# A minibinder against a RimJ/RimL family N-acetyltransferase

The binder covers a mostly helical patch on a RimJ/RimL family N-acetyltransferase from Alphaproteobacteria. Nonpolar isoleucine, phenylalanine and alanine side chains lie here among serines, a glutamine, an arginine and an aspartate.

Target sequence: MHRSAEIIVTPRLILRSLASADIQVLYDHVLSDAAVMAAALFGGPMSFSQSIRFIDRSFDNGSGKRGLGVLVERDTQQVVGFAGLLQCAALGKPDFELGFVLRRSAWGRGYATEIGRGQLHYGFHVLGLPRILALASPKNNASIAVLKKIGMDFHSNVLDAQRGDRLVYAARRPL

Starting binder, 78 residues: MKYTAKEQLARVFRILLNMAKDGVISKEKAKEKFYDNFGELYSEANPKEKKDLEELLEAVENLDDDNLFEEFNEYIKK

The predicted pose of the binder on its target:
Amino acid sequence: MHRSAEIIVTPRLILRSLASADIQVLYDHVLSDAAVMAAALFGGPMSFSQSIRFIDRSFDNGSGKRGLGVLVERDTQQVVGFAGLLQCAALGKPDFELGFVLRRSAWGRGYATEIGRGQLHYGFHVLGLPRILALASPKNNASIAVLKKIGMDFHSNVLDAQRGDRLVYAARRPL
Amino acid sequence: MKYTAKEQLARVFRILLNMAKDGVISKEKAKEKFYDNFGELYSEANPKEKKDLEELLEAVENLDDDNLFEEFNEYIKK
């Protein structure tokens, strides 16, 4: 049996690799939740079948380096969502974008800002990325506020035929 | 994005079987969810993909339910 690897540790949160037991929890509280997934860049809630395919495609497969991981509250060990750095070609060249999705019970506690900062630090200083992107719907003011608060700057608009207008925010590795 | 429909379904079933091995779901539930995934992928598949998916479905139906995890792992190594 493989133990889940810790990827990012913040004061209140751990981002770790996915384990089998997390799949049902993510489905029940995150991926199937219409309100949670309406706020996410992934377009809407998923069936269980869609969730399995999404997890297979997007999570880090136990490498602990890149891809999505499970976001856990340290004090309770409760799964509160998922986050991670994903390959991104929104600007026509290989980049990485940060993402985060929180279950409803975790909203309004500063967790998005906390893990967003953690992801920027990890991407720049552990992975050595020259820059990190984040995409948000122009209508998602809460996400945009988090991106600004963690020090990302507006870069450009992109039009996705399937997802519509998206704002691209970027941060560069400090010199 | 590089996986064929057959490869996607096989990877899904491996995940479901690992969940069953770890006691998260039953083997019966894992097969039920496999069939759900088959149906979703099949409905959007072209004729070649449909034949490939049917091949995988037949292989899974021929596995010994008492050794499902082990037999499927051997099948996909081929």

The patch comprises target S20, A21 and I23 on one helical stretch, target F48, S49, Q50, I52, R53 and D56 on another, and target S47 in a loop. The binder meets it with helix 1, helix 2 and the loop between them.

All structures and effects on binding described here are computed, and none has been tested by experiment. Each variant is made from the incumbent, the best design so far, and compared with it. Edits always refer to binder residues.

## Helix 2 beside target R53

The first variant carries E40F, in helix 2, where the glutamate forms a salt bridge with target R53. The edit is predicted to be severely damaging, and the starting design remains the incumbent. The model cannot place this variant reliably, so its contacts are unknown. A phenyl ring has no charge to offer the arginine, which plausibly explains the loss, though its bulk may also contribute.

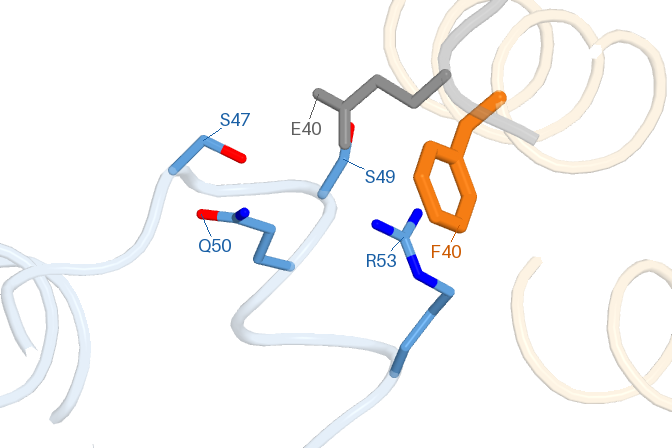
E40F beside target S47, S49, Q50 and R53, with the old side chain in gray, the new one in orange and target residues in blue. Each close-up shows one of several predicted models, with close polar atoms joined by dashes; the text counts only contacts that most of the models share.

L41E changes the neighboring leucine, which rests against the same target R53. The result is a predicted loss, and the leucine stays. No dependable bound arrangement emerges. Although glutamate could in principle pair with arginine, an arginine side chain also offers a hydrocarbon stem and a flat face for packing, and leucine may suit that role better.

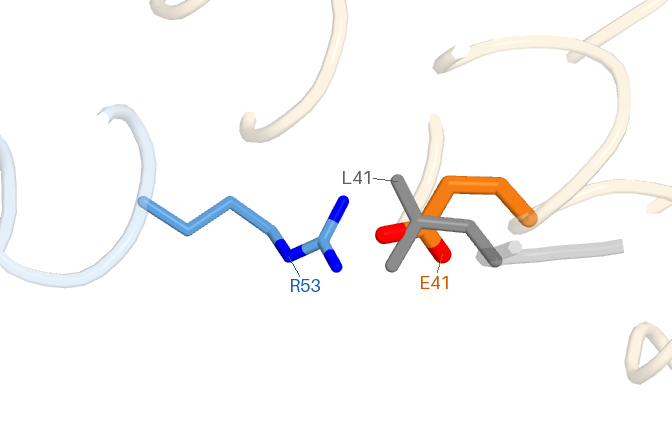
L41E beside target R53.

## Helix 1 and the loop after it

I15D, M19E and V24A come together. In helix 1, binder I15 lies against target I52 and D56, and binder M19 against target I23, while V24 in the following loop covers target S20 and A21. By the model, this variant is far less likely to bind, and it is dropped. Its position on the target is unresolved. Burying carboxylates against isoleucines is probably costly, and alanine covers less surface than valine, but the effects cannot be separated.

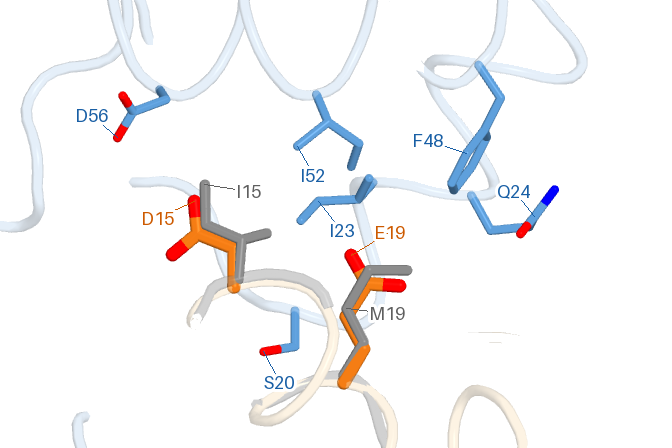
M19E and I15D, with the variant laid onto the earlier design's pose, near target S20, I23, Q24, F48, I52 and D56.

I15N alone puts a neutral amide in place of the isoleucine that meets target I52 and D56. A large predicted loss follows, so I15 is retained. The model again finds no convincing complex. Since asparagine is uncharged, losing the nonpolar packing at this position seems sufficient to do harm, even without charge repulsion from target D56.

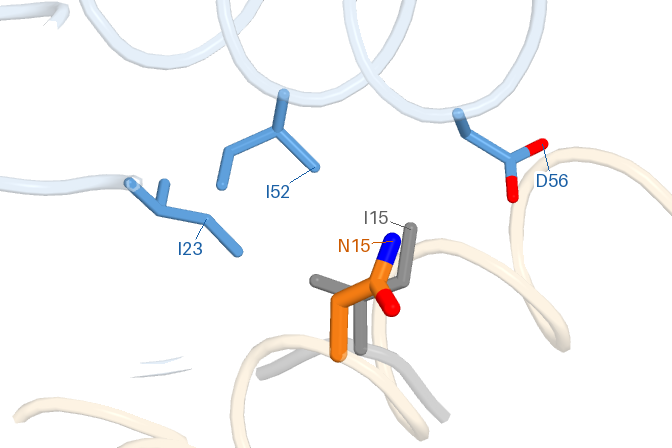
I15N near target I23, I52 and D56.

## Outlying loops and the contact with target S49

K2A and D64S remove charges from two loop positions, neither in lasting contact with the target. The pair is predicted to be advantageous, and both edits enter the incumbent. The new alanine and serine also make no regular contact, so the interface does not explain the gain, and neither edit can be credited alone.

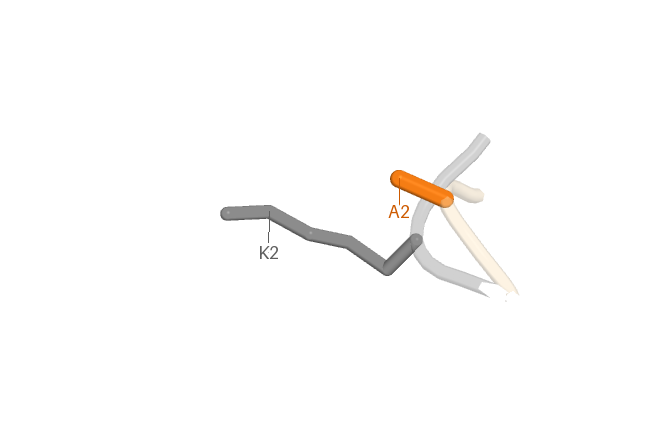
K2A, with no target residue close enough to draw.

Y3N, D36S and N37L alter a loop position and two positions in helix 2. Binder Y3 grazes target D56 and binder D36 grazes target S49, whereas binder N37 sits against target S49 and hydrogen bonds to both it and target R53. The combination is predicted to be highly damaging and is not kept. There is no trustworthy complex to inspect. N37L is a reasonable suspect because a leucine side chain cannot hydrogen bond, but no variant isolates it.

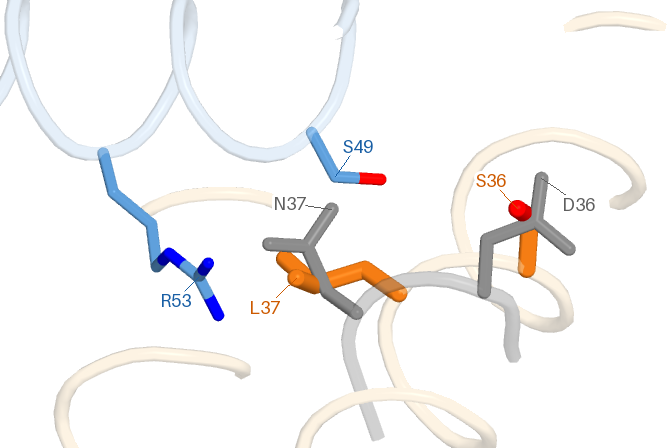
N37L and D36S beside target S49 and R53.

S26T adds a methyl group to a loop serine that has no consistent partner on the target. It is predicted to be tolerated, with no clear benefit, and the incumbent keeps serine. Threonine likewise stays off the interface, and its hydroxyl probably preserves whatever local role serine has.

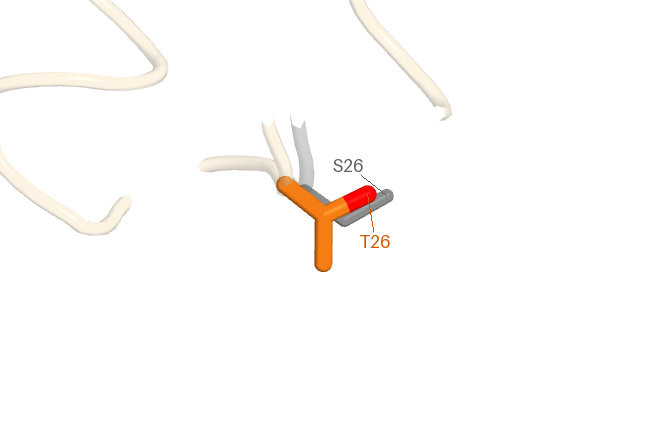
S26T, with no target residue within drawing range.

## Contacts along target I52, R53 and D56

V12F, D36Q and E40T span both contacting helices. Binder V12 nestles against target I52 and R53, binder D36 brushes target S49, and binder E40 pairs with target R53. This variant is much less likely to bind, by the model, and the incumbent stands. No reliable placement is found. Phenylalanine may crowd the space that valine occupies, and threonine cannot maintain the salt bridge, so either or both could be responsible.

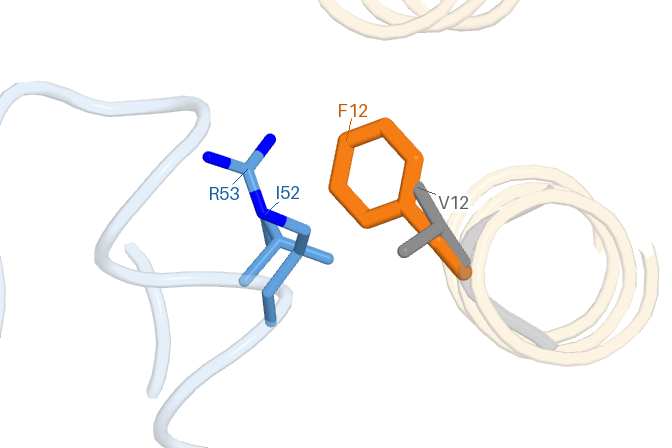
V12F near target I52 and R53, with the variant laid onto the earlier design's pose.

Y3F and R11I both change neighbors of target D56. The binder's loop tyrosine touches it only lightly, while R11 in helix 1 lies against it and forms a salt bridge. The predicted loss is large, and neither edit carries forward. The model leaves the bound arrangement uncertain. Removing the arginine's charge seems a likelier cause than removing the tyrosine's hydroxyl, although the two are tested only together.

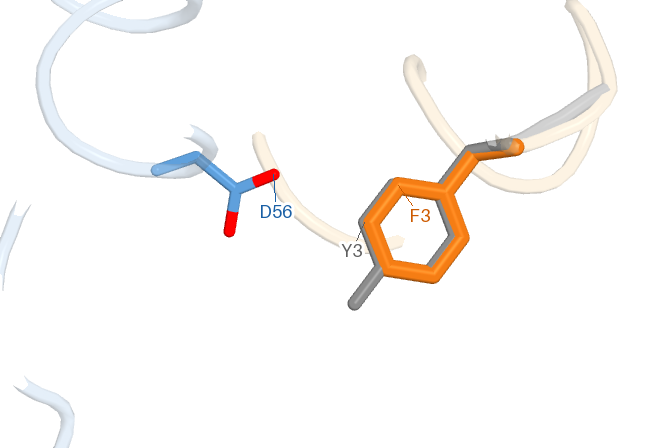
Y3F near target D56, with the variant laid onto the earlier design's pose.

## Helices 1 and 2 around target F48 and I52

G39K gives a side chain to a helix 2 glycine that makes no sustained target contact. It brings a predicted gain and joins K2A and D64S in the incumbent. The lysine finds no regular partner on the target either, so contacts do not account for the result. One possibility is a steadier helix 2, since lysine favors helical structure much more than glycine does.

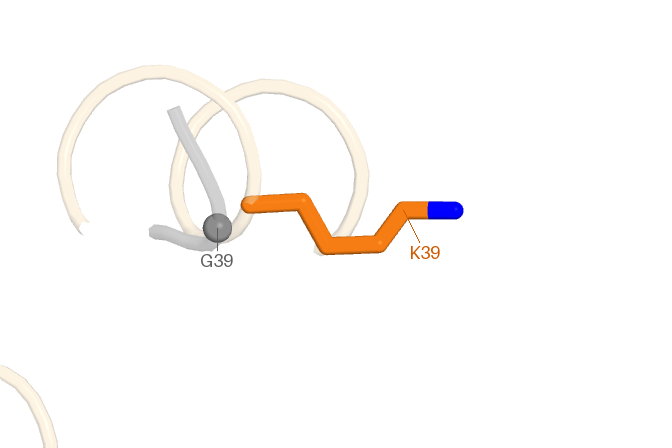
G39K, with no target residue near enough to show.

V12A, K33H and E54K fall in helices 1, 2 and 3, respectively. In the incumbent, binder V12 leans on target I52, binder K33 lies against target F48, and binder E54 has no persistent target contact. The set is predicted to be strongly advantageous, and all three edits are adopted.

Binder A12 now only skims target I52 and R53, binder H33 keeps the packing against target F48, and binder K54 remains off the interface. In addition, the unedited binder L16 comes to rest on target I52. A smaller residue at position 12 may let helix 1 settle so that the leucine reaches the target, and a histidine ring is a plausible partner for phenylalanine. The share due to each edit is unknown.

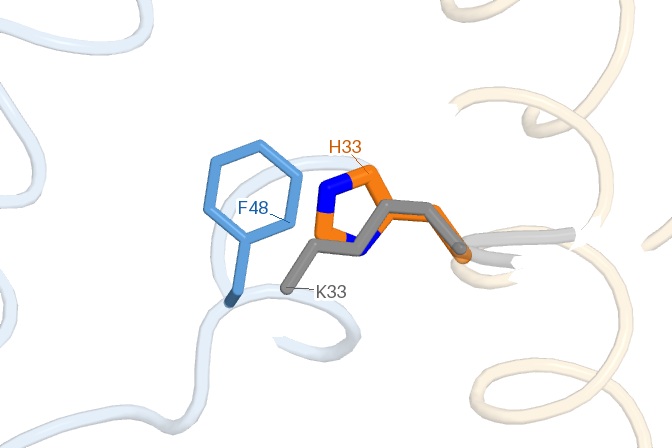
K33H beside target F48.

A12F and E40Q replace the alanine that skims target I52 and R53 and the glutamate that now hydrogen bonds to target S47 as well as pairing with target R53. The outcome is a large predicted loss, leaving the incumbent unchanged.

Binder F12 presses against target S49 and I52, while binder Q40 holds no stable contact. Elsewhere, binder L16 moves from target I52 to F48, binder V24 loses its packing with target S20, and the backbone hydrogen bond between binder N37 and target S49 disappears. This suggests that the ring shifts the binder out of register while the neutral amide gives up a charged anchor. Phenylalanine at position 12 only ever appears alongside an edit to E40, so its own cost remains uncertain.

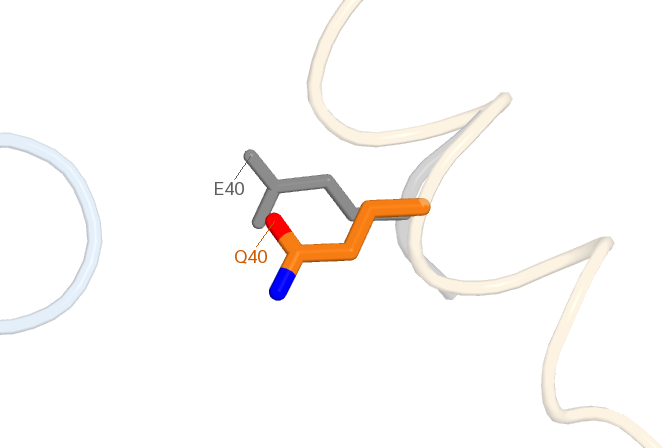
E40Q, with the old binder laid onto the new pose and no target residue close enough to draw.

## The rim near target S20 and positions beyond it

R14K in helix 1, N62G in helix 3 and K78Q at the chain's end all affect residues without regular target contacts. The variant is about as likely to bind as the incumbent, by the model, and is not adopted. None of the replacements engages the target, which fits the lack of change.

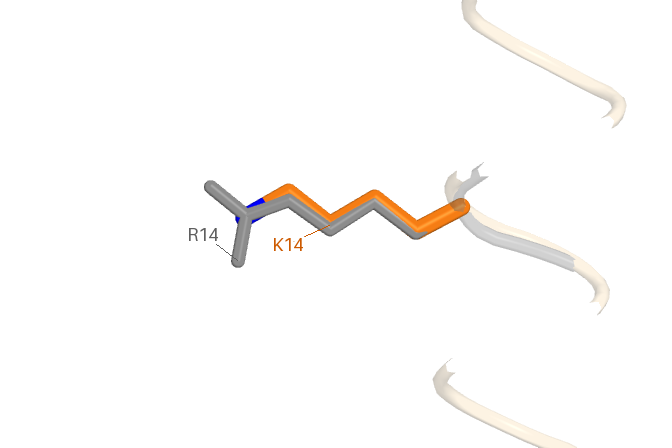
R14K, with no target residue in drawing range.

N18K lengthens and charges a helix 1 side chain that just reaches target S20. The edit is predicted to be neutral, so asparagine stays. Lysine makes the same glancing contact, and its charged tip can probably remain in solvent.

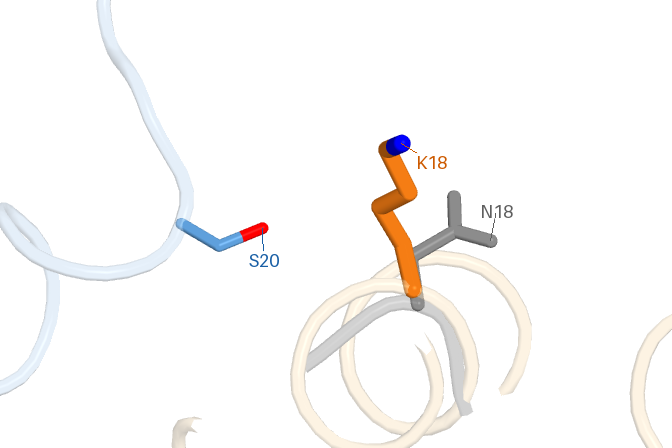
N18K beside target S20.

E71D shortens an acidic side chain in helix 4 that has no steady partner on the target. There is neither a predicted gain nor a predicted loss, and the incumbent holds. Aspartate keeps the charge and also lies outside the interface, so the target presumably sees little difference.

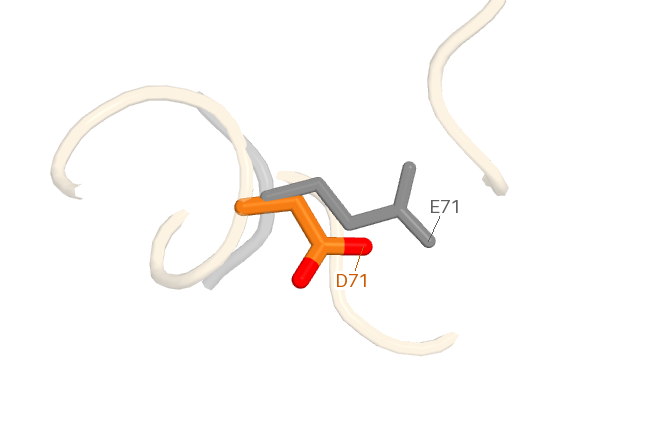
E71D, with no target residue near enough to draw.

R14K and N18K return together with F34L in helix 2. Of the original residues, binder N18 brushes target S20, while R14 and F34 make no lasting contact. The combination is predicted to be tolerated but does not displace the incumbent. Binder K18 still brushes target S20, and K14 and L34 gain no partners, suggesting that the contact surface is largely undisturbed.

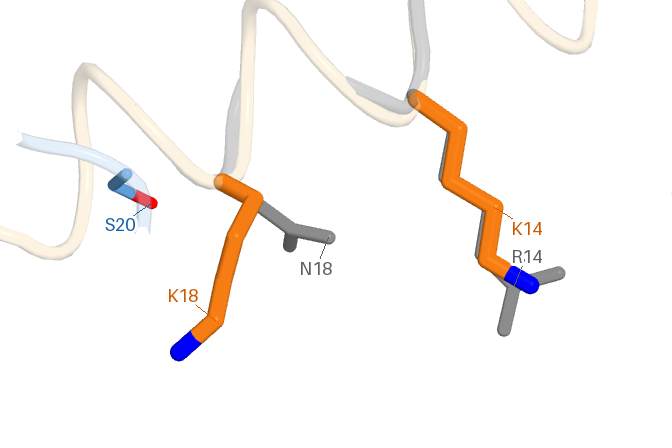
N18K and R14K, shown with target S20.

## Along helix 1

R11K and L16Y change the arginine that lies against target D56 in a salt bridge and the leucine that rests on target I52. Together they are predicted to be very damaging, and both are discarded. The model cannot settle on a bound structure. Lysine keeps the charge but lacks arginine's reach and forked hydrogen-bonding group, while tyrosine may be too large or polar for the leucine's place. Either could explain the loss.

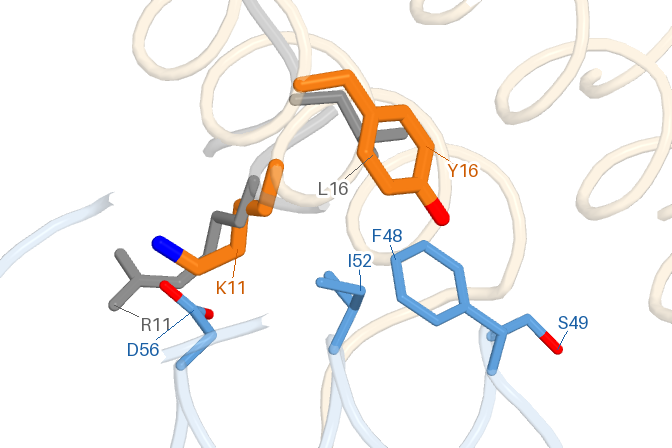
L16Y and R11K near target F48, S49, I52 and D56.

K6R is paired with N18K, combining a helix 1 position that has no consistent target contact with the one that grazes target S20. By the model, the likelihood of binding is essentially unchanged, and the incumbent stays. Binder R6 picks up no partner and binder K18 again touches target S20 only lightly, consistent with position 18 being a permissive edge of the interface.

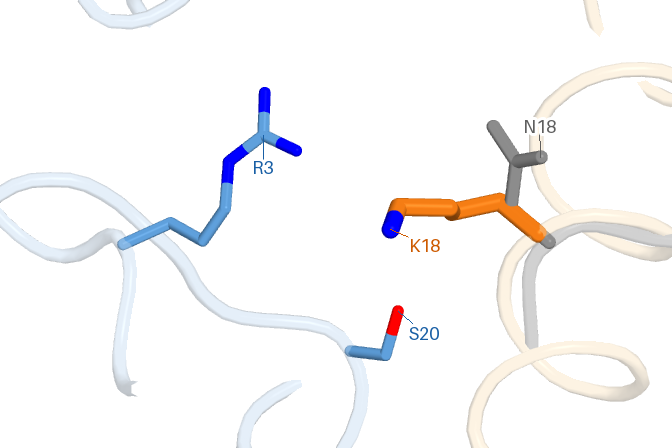
N18K near target R3 and S20.

## The interface as a whole

The best design overall carries K2A, V12A, K33H, G39K, E54K and D64S. By the model, it is far more likely to bind than the starting design, and its interface is predicted with confidence.

Final binder sequence: MAYTAKEQLARAFRILLNMAKDGVISKEKAKEHFYDNFKELYSEANPKEKKDLKELLEAVENLSDDNLFEEFNEYIKK

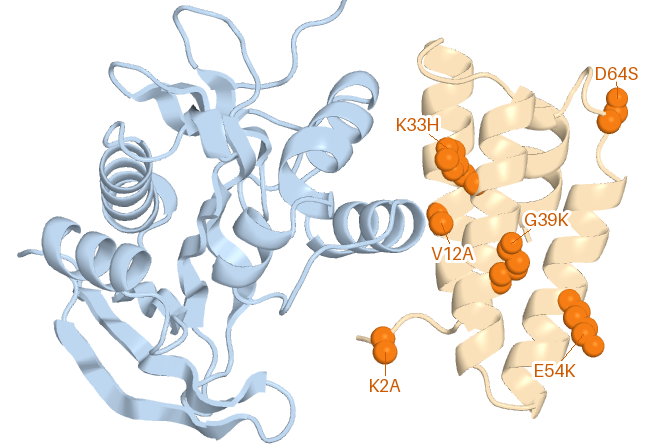
The whole final complex, with the target in pale blue, the binder in pale orange and the side chains that differ from the start as orange spheres.

The predictions favor a nonpolar center flanked by matched polar contacts. Binder I15 and L16 cover target I52, binder M19 meets target I23, binder V24 covers target S20 and A21, and binder L41 lies along target R53. Around them, binder R11 pairs with target D56, and binder E40 pairs with target R53 and hydrogen bonds to target S47. Binder N37 hydrogen bonds to target S49 and R53, and binder D22, which is never varied, to target S20. Single edits support nonpolar side chains at binder positions 15 and 41 and glutamate at 40, while the other preferences rest on combined edits or modeled contacts.

The favored design also has a small residue at position 12 and histidine at 33 against target F48, adopted as a set with lysine at 54. Positions outside the interface can matter, as lysine in place of the helical glycine at 39 shows, though most such edits change little. The predictions argue against polar or acidic side chains at the nonpolar contacts and against replacing E40. With less certainty, they also disfavor replacing binder R11 or N37 and putting large aromatic rings at binder positions 12 and 16.